# Fitting a helical minibinder to the flagellar protein FlaF

How can a small protein cover an oily patch that is interrupted by polar groups? The site on the bacterial flagellar protein FlaF poses this problem. Its helices mix hydrocarbon side chains, which favour burial, with amides, hydroxyls and a carboxylate, which need water or a hydrogen-bond partner.

The target sequence is: MQEATDAYTKVGKITRTPRDLEASLLLKAASQLQSIKDNWGSESEKLEEALLYNRKLWTIFMSTITQADNPMPIDVKNNIASLGAFVLHQTLVVQNGPGTSDMLTSLISINRELAAGLHASAA

The starting binder is: MTAKQAKHFVRAAKEALKVAAEFYKENPGDKLLLDIFENISDIYQKMKSYYEEVKRKEEEENQ

Backbone model:
Amino acid sequence: MQEATDAYTKVGKITRTPRDLEASLLLKAASQLQSIKDNWGSESEKLEEALLYNRKLWTIFMSTITQADNPMPIDVKNNIASLGAFVLHQTLVVQNGPGTSDMLTSLISINRELAAGLHASAA
Amino acid sequence: MTAKQAKHFVRAAKEALKVAAEFYKENPGDKLLLDIFENISDIYQKMKSYYEEVKRKEEEENQ
């Protein structure tokens, strides 16, 4: 009964675009880092996990952005990939240093701005 | 892509540039930090140039 109904609910659902998925994950990474920044004294142990998440996300994102089937303009793809190299480096700097909550601000801001730029505009 | 989307990418690059500039300023003469700063500065300028081109196209569409 529900199997046939589930097949037909596809008309009412909108499949998330790859850009919207990427934006969502960037915002999740930023949110995790923001929570740690806001609760530095009690959540600093979570910092390594959040930085690892951000590093894994950016590693995958840089790999997928270089794919020929990614429809973004080539100049944009190249610029974001180069920015990604900085993000990975900065994530490592925060990971290996004594760490202050202020060091998270740039990672949070970059992820949020990238996510805003990746969201598909209604025409 | 829209000018609004492109502007967000400029803002992301600007944030990276601020950090890279600060690191180099605190460590003058470090060749790695200089390379990082120059690379990010180049990315920022390229993203700005792309934004200005998209913005110009949008203005032409509205004339």

Every structure and change in binding described here is computed, not measured.

Helix 1 of the binder runs from the target's G117 past I110 to F86, while helix 2 passes F86, N79 and V76. Residues numbered above 63 always belong to the target, and in the discussion the others belong to the binder. Each design is compared with the parent sequence, the best one found up to that point.

## Helix 2 and the start of helix 1

How does M47F affect the predicted bound state? It is greatly stabilised in the model. On helix 2, both methionine and phenylalanine lie against the target's N79 and I80. Nearby, I43 gains a backbone hydrogen bond to N79 and a contact with L83, while M1 leaves V76. The ring may help seat the helix in this particular sequence, though its own partners are unchanged. M47F enters the parent sequence.

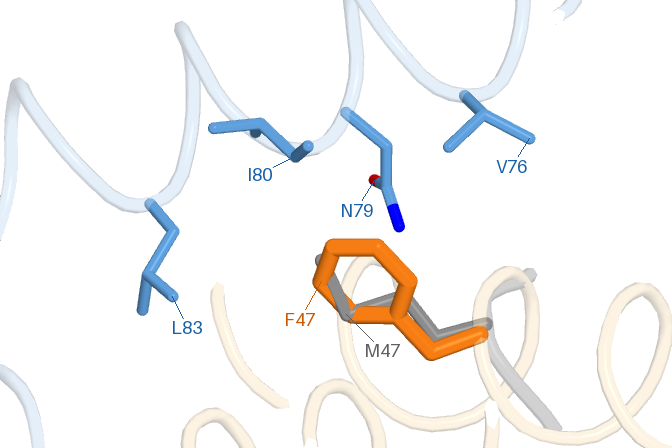
M47F beside target V76, N79, I80 and L83, with the old side chain in gray, the new one in orange and target residues in blue. Here and below, any dashes link polar atoms that lie close in one sampled model; only those that persist from model to model count as bonds in the text.

Is Q5Y a favourable substitution for binding? No, it is predicted to be unfavourable. In the parent, Q5 of helix 1 rests on the target's G117 and hydrogen-bonds to the backbone of H119. Tyrosine gives up both and touches A120 instead. E15 gains contacts with S106 and I110, but F9 loses V76 and M1 loses M72. Glycine leaves the target's main chain exposed, and moving off that spot may be the cost. Q5 stays.

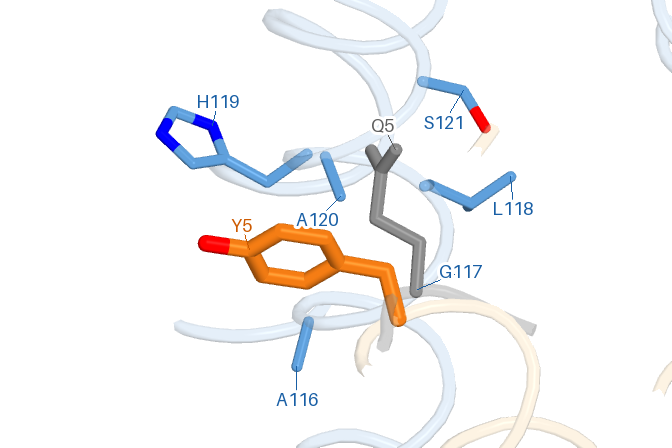
Q5Y beside the target stretch from A116 to S121.

Does binding survive Q5M intact? No, it is predicted to weaken. Methionine also abandons G117 and the H119 hydrogen bond, settling against A120 and S121, and F9 loses L118. A flexible chain thus drifts much as the ring does, suggesting that contacts farther along the target are a poor exchange for the original seat. Q5 is again retained.

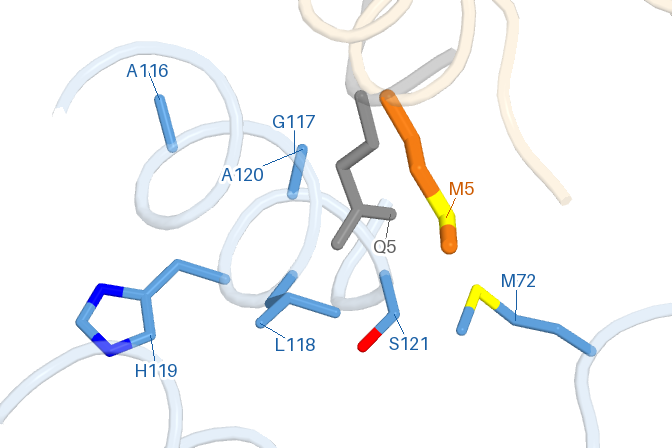
Q5M with target M72 and A116 through S121.

## The binding face of helix 1

Does A16S affect how the binder holds the target? It seems to: predicted binding weakens sharply. Both alanine and serine touch the target's F86, and Q5 trades its hydrogen bond to the H119 backbone for one to A120. These contacts do little to explain so large a loss. Plausibly, the hydroxyl sheds water beside the aromatic ring without finding a partner, and serine also favours a helix less than alanine does. The parent keeps A16.

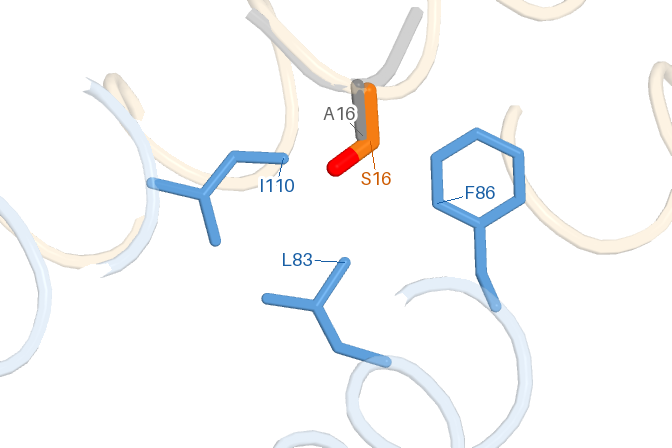
A16S among target L83, F86 and I110.

Is the F9E design expected to bind more tightly than the parent sequence? No, far less tightly. F9 reaches across the target's M72, V76, I80, L114, G117 and L118, a broad nonpolar surface. With glutamate, the model finds no reliable placement for the binder, so new contacts cannot be described. Removing the ring and bringing a charge to an oily hollow are both likely penalties. F9 remains.

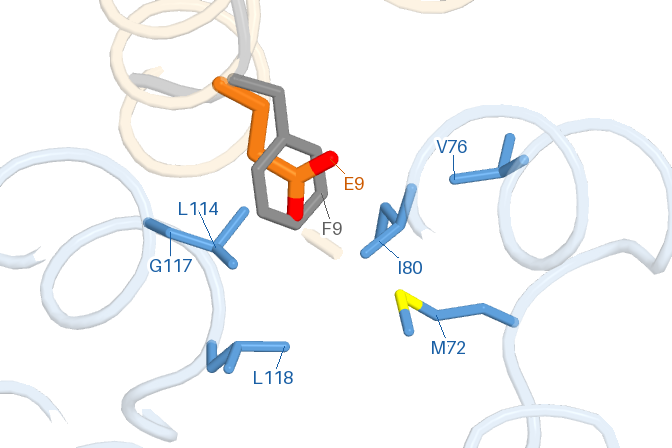
F9E laid onto the parent's pose, with target M72, V76, I80, L114, G117 and L118.

What does H8N do to the bound state? It is predicted to be strongly destabilised. Yet asparagine, like histidine, hydrogen-bonds to the target's E113 and lies against A116 and G117, so the contacts leave the result unexplained. The imidazole may offer better bond geometry or fuller coverage than a small amide. Histidine is kept.

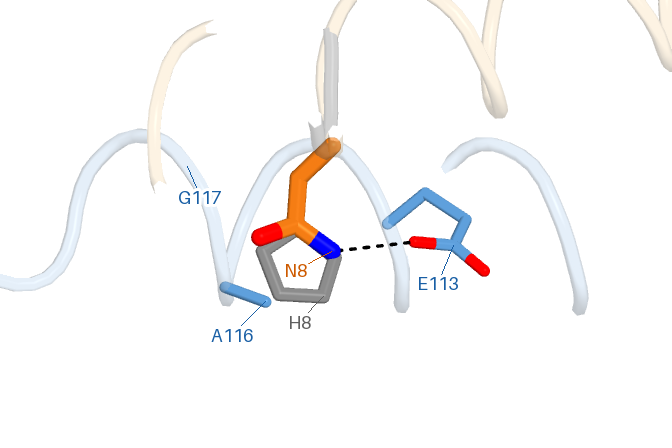
H8N facing target E113, A116 and G117.

## Helix 2 along N79 and F86

Is K46G a favourable substitution? It is predicted to be neutral. K46 leans on the target's N79, which glycine only grazes. The backbone hydrogen bond from I43 to N79 also disappears, while E15 picks up S106 and I110. The lysine's contact appears dispensable, but with no gain the parent sequence stands.

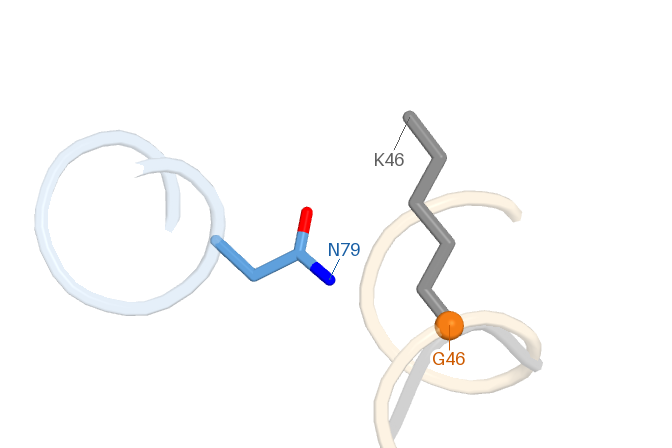
K46G next to target N79.

Does binding survive T2H and F47T together? No, it is predicted to weaken greatly. T2, in the binder's opening loop, has no lasting target contact, whereas F47 covers N79 and I80. The double variant has no dependable modelled pose. Shrinking a contact residue is a tempting explanation, but this design cannot separate the two substitutions. Neither is adopted.

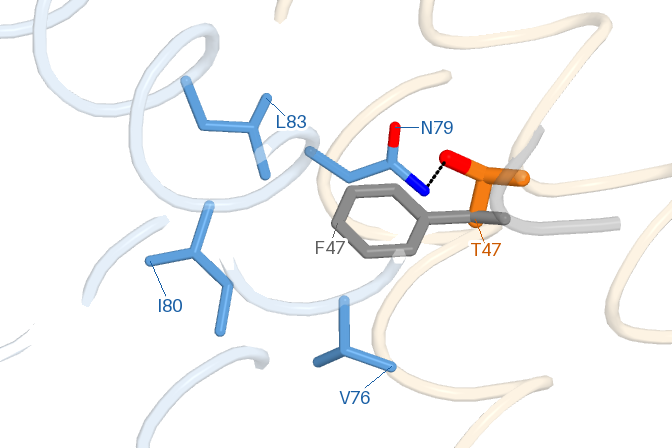
F47T, from the design that also carries T2H, near target V76, N79, I80 and L83.

Does I43V make a difference to binding? It seems to: predicted binding improves. Valine, shorter by one carbon, keeps the backbone hydrogen bond to N79 and the packing against N79 and S82, but no longer reaches L83. On helix 1, E15 gains S106 and I110, and Q5 exchanges its H119 hydrogen bond for contact with A120. Less bulk here may let the two helices settle more comfortably. I43V joins the parent sequence.

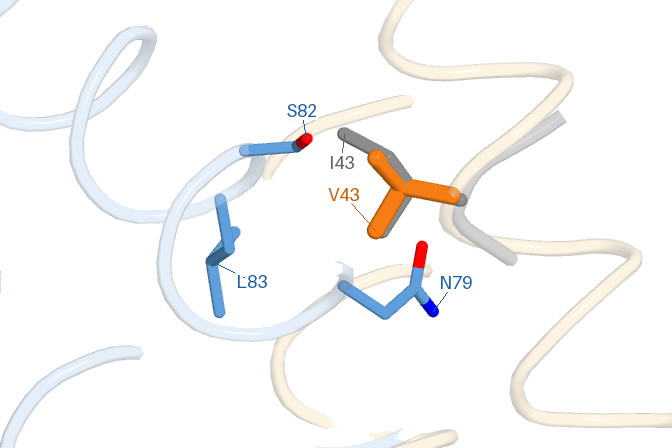
I43V against target N79, S82 and L83.

Does the design with F23H and I40M bind more tightly than its parent? Yes, more tightly, according to the prediction. F23 of helix 1 touches the target's Q90 and V93, which histidine scarcely reaches. On helix 2, M40 keeps the isoleucine's contacts with L83 and F86. Q5 regains its H119 hydrogen bond and leaves A120. Flexible methionine may mould better to the patch, or histidine may suit a wetter edge, but neither can be credited alone. Both are carried forward.

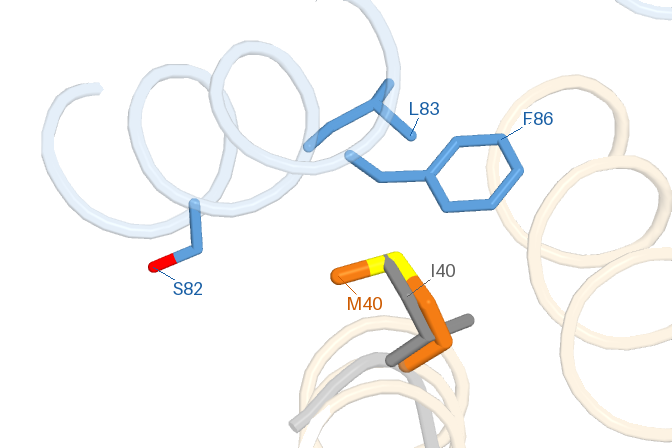
I40M, from the design that also carries F23H, beside target S82, L83 and F86.

## Opposite I110 and N79

How would you describe the effect of A12Y on the bound state? The prediction is a large destabilisation. A12, in the middle of helix 1's binding face, sets its methyl group against the target's I110. With tyrosine, no trustworthy pose emerges. The helices probably approach too closely here to admit a ring. A12 stays.

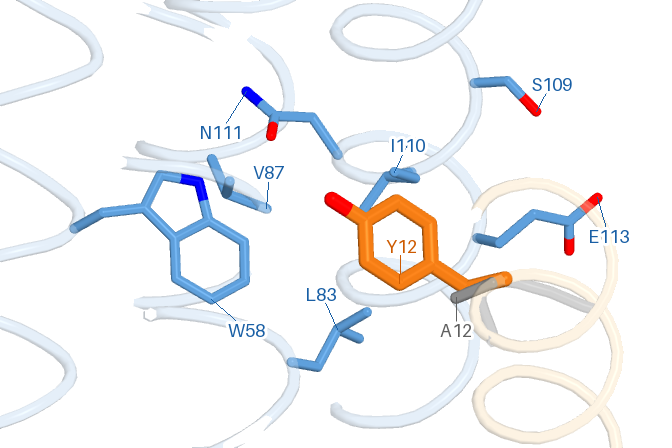
A12Y laid onto the parent's pose, with target residues including L83, I110 and E113.

Is K46N favourable for binding? In the model it is neither favourable nor harmful. Asparagine preserves the contact with N79 and adds a hydrogen bond to it, but V43 loses its own bond to N79 and its contact with S82. M40 gains S82 and F47 gains V76. One hydrogen bond seems simply to replace another, and the parent keeps lysine.

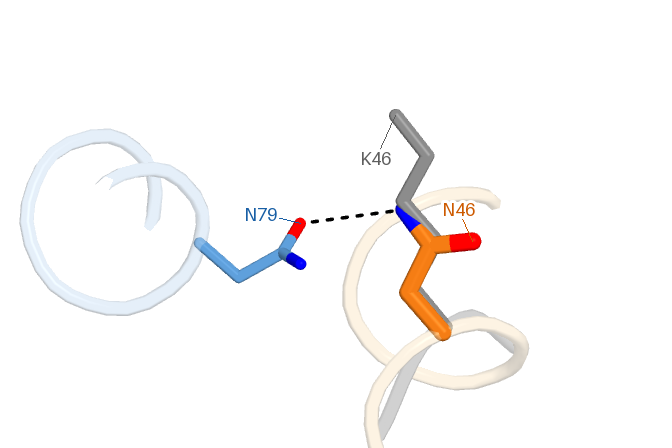
K46N alongside target N79.

Does binding come through A12L and Y50W intact? No, it is predicted to weaken severely. Leucine extends beyond I110 to L83, E113 and L114, while tryptophan on helix 2 touches V76 as tyrosine does. E15 gains a hydrogen bond to S106 and F47 reaches L83, but F9 loses V76 and L118, and V43 loses S82. Leucine may prop helix 1 away from the target, consistent with A12Y, although Y50W could contribute. Both are dropped.

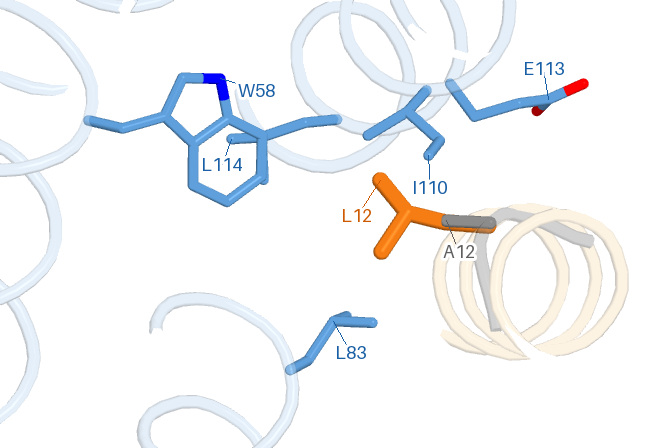
A12L, from the design that also carries Y50W, among target residues including L83, I110, E113 and L114.

## The surroundings of F86, V76 and G117

Does V19T affect binding? It doesn't appear to in the prediction. On helix 1, threonine keeps valine's contact with the target's F86 and adds S106. The two side chains have nearly the same shape, and a hydroxyl is probably tolerable beside this polar neighbour. V19 stays in the parent sequence.

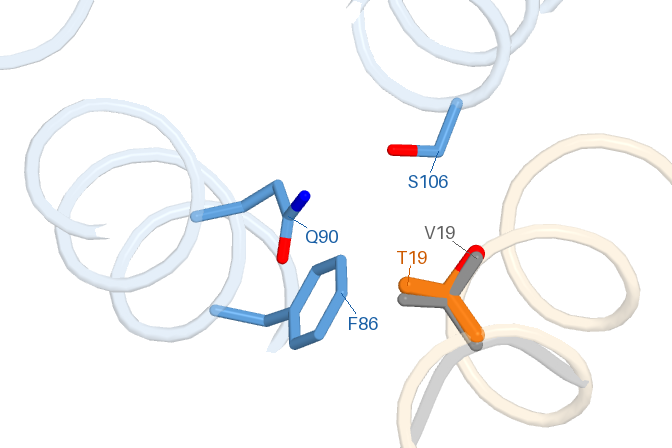
V19T near target F86, Q90 and S106.

Is the V19W design predicted to bind more tightly than the parent? No, less tightly. Tryptophan retains F86 and reaches Q90, but E15, a turn away, loses S106 and I110. Taken with V19T, this suggests that size matters more here than polarity, with the bulky indole displacing part of helix 1. Valine is retained.

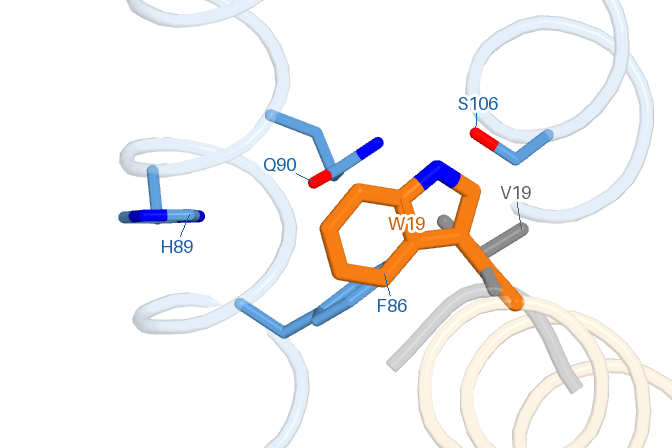
V19W with target F86, H89, Q90 and S106.

What is the impact of F47T alone on the bound state? It is predicted to be essentially unaltered. Threonine keeps N79 but not I80. M40 loses L83, V43 loses its packing and hydrogen bond with N79, and M1 gains V76. These contacts do not explain the tolerance, given the large gain from M47F. The parent has since acquired I43V, F23H and I40M, which may make the ring less necessary. That changed background also prevents blaming the earlier double variant on T2H. F47 stays.

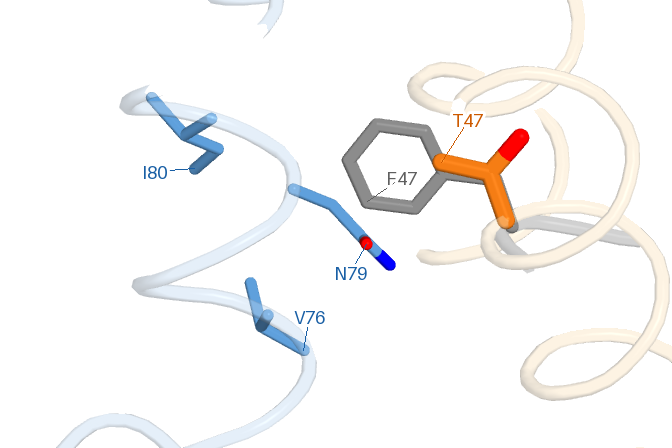
F47T beside target V76, N79 and I80.

Are F9I and V19M a favourable pair? No, they are predicted to be highly unfavourable. F9 spans V76, I80, L114, G117 and L118, whereas isoleucine only brushes L114. M19 adds Q90 and S106 to its F86 contact. H23 gains a hydrogen bond to Q90, A20 reaches F86 and F47 reaches L83, but the Q5–H119, E15–S106 and I36–H89 interactions vanish. Emptying the hollow around position 9 is a plausible cause, though V19M may share responsibility. Neither is kept.

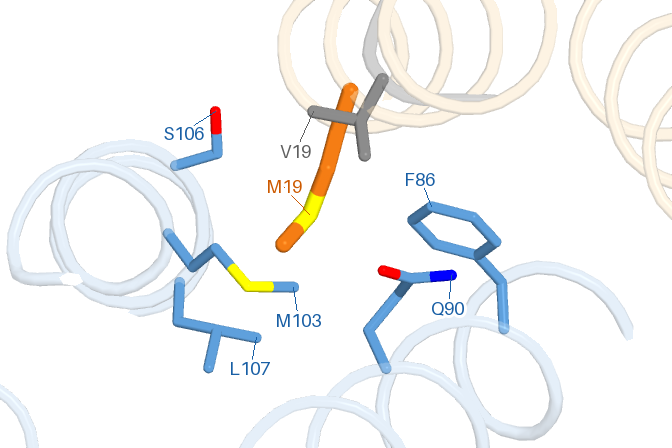
V19M, from the design that also carries F9I, with target F86, Q90, M103, S106 and L107.

Does binding survive I36Y? Yes, it is predicted to remain intact. On helix 2, tyrosine lies against the target's F86 and H89 just as isoleucine does, and A20 gains contact with F86. This edge seems to have room for a ring without rewarding it. The parent keeps I36.

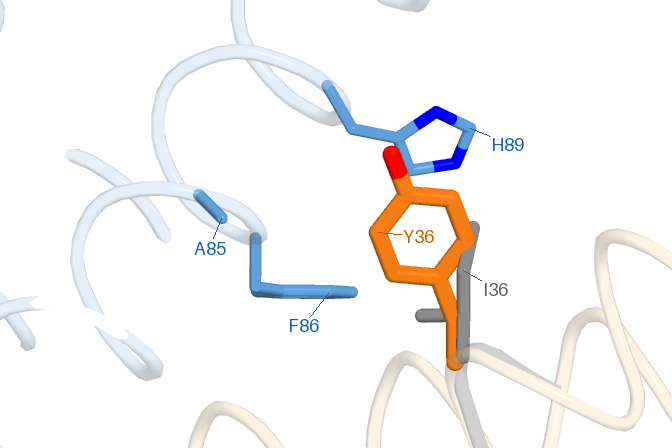
I36Y against target A85, F86 and H89.

Does Q5H change how well the binder binds? Not appreciably, in the model. Histidine loses glutamine's hydrogen bonds to the G117 and H119 backbone, but still rests on G117 and adds A120. F9 loses V76. Since tyrosine and methionine both leave G117 and fare worse, covering that glycine may matter more than the hydrogen bonds. Q5 remains.

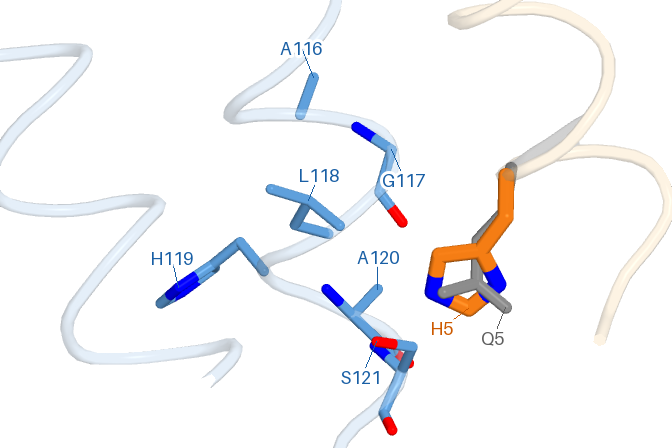
Q5H beside target A116 through S121.

## What FlaF asks of a binder

The best design combines F23H, I40M, I43V and M47F. It has a confidently modelled interface and is predicted to bind far better than the starting binder.

Its sequence is: MTAKQAKHFVRAAKEALKVAAEHYKENPGDKLLLDIFENMSDVYQKFKSYYEEVKRKEEEENQ

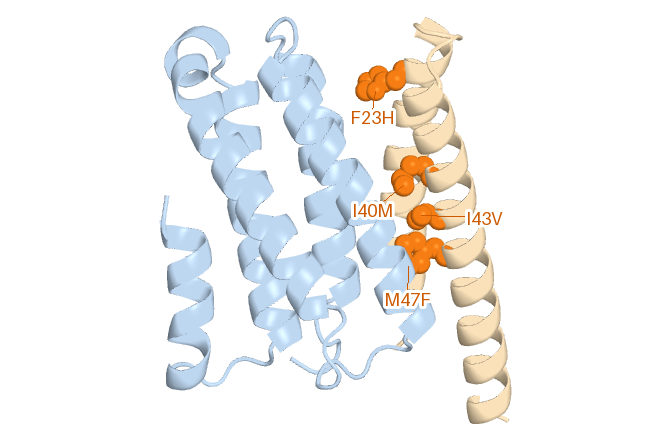
The final complex, with the target in pale blue, the binder in pale orange and side chains that differ from the start as orange spheres.

On helix 1, the predictions favour phenylalanine at position 9, filling the hollow formed by the target's V76, I80, L114 and L118, and histidine at position 8 beside E113. They favour alanines at 12 and 16, against I110 and F86. Position 5 does best with glutamine or histidine over G117, and position 19 with compact valine or threonine.

On helix 2, they favour valine over isoleucine at 43, beside N79 and S82, and methionine at 40 against L83 and F86, tested only together with histidine at 23. Phenylalanine at 47 is preferred to methionine, although threonine matches it in the final background. Positions 36 and 46 tolerate the alternatives tried.

The predictions argue against a negative charge at 9, asparagine at 8, bulk at 12 or 19, a hydroxyl at 16, and side chains at 5 that stray from G117. Overall they favour a close fit, with large and small side chains each in their place, over simply adding contacts.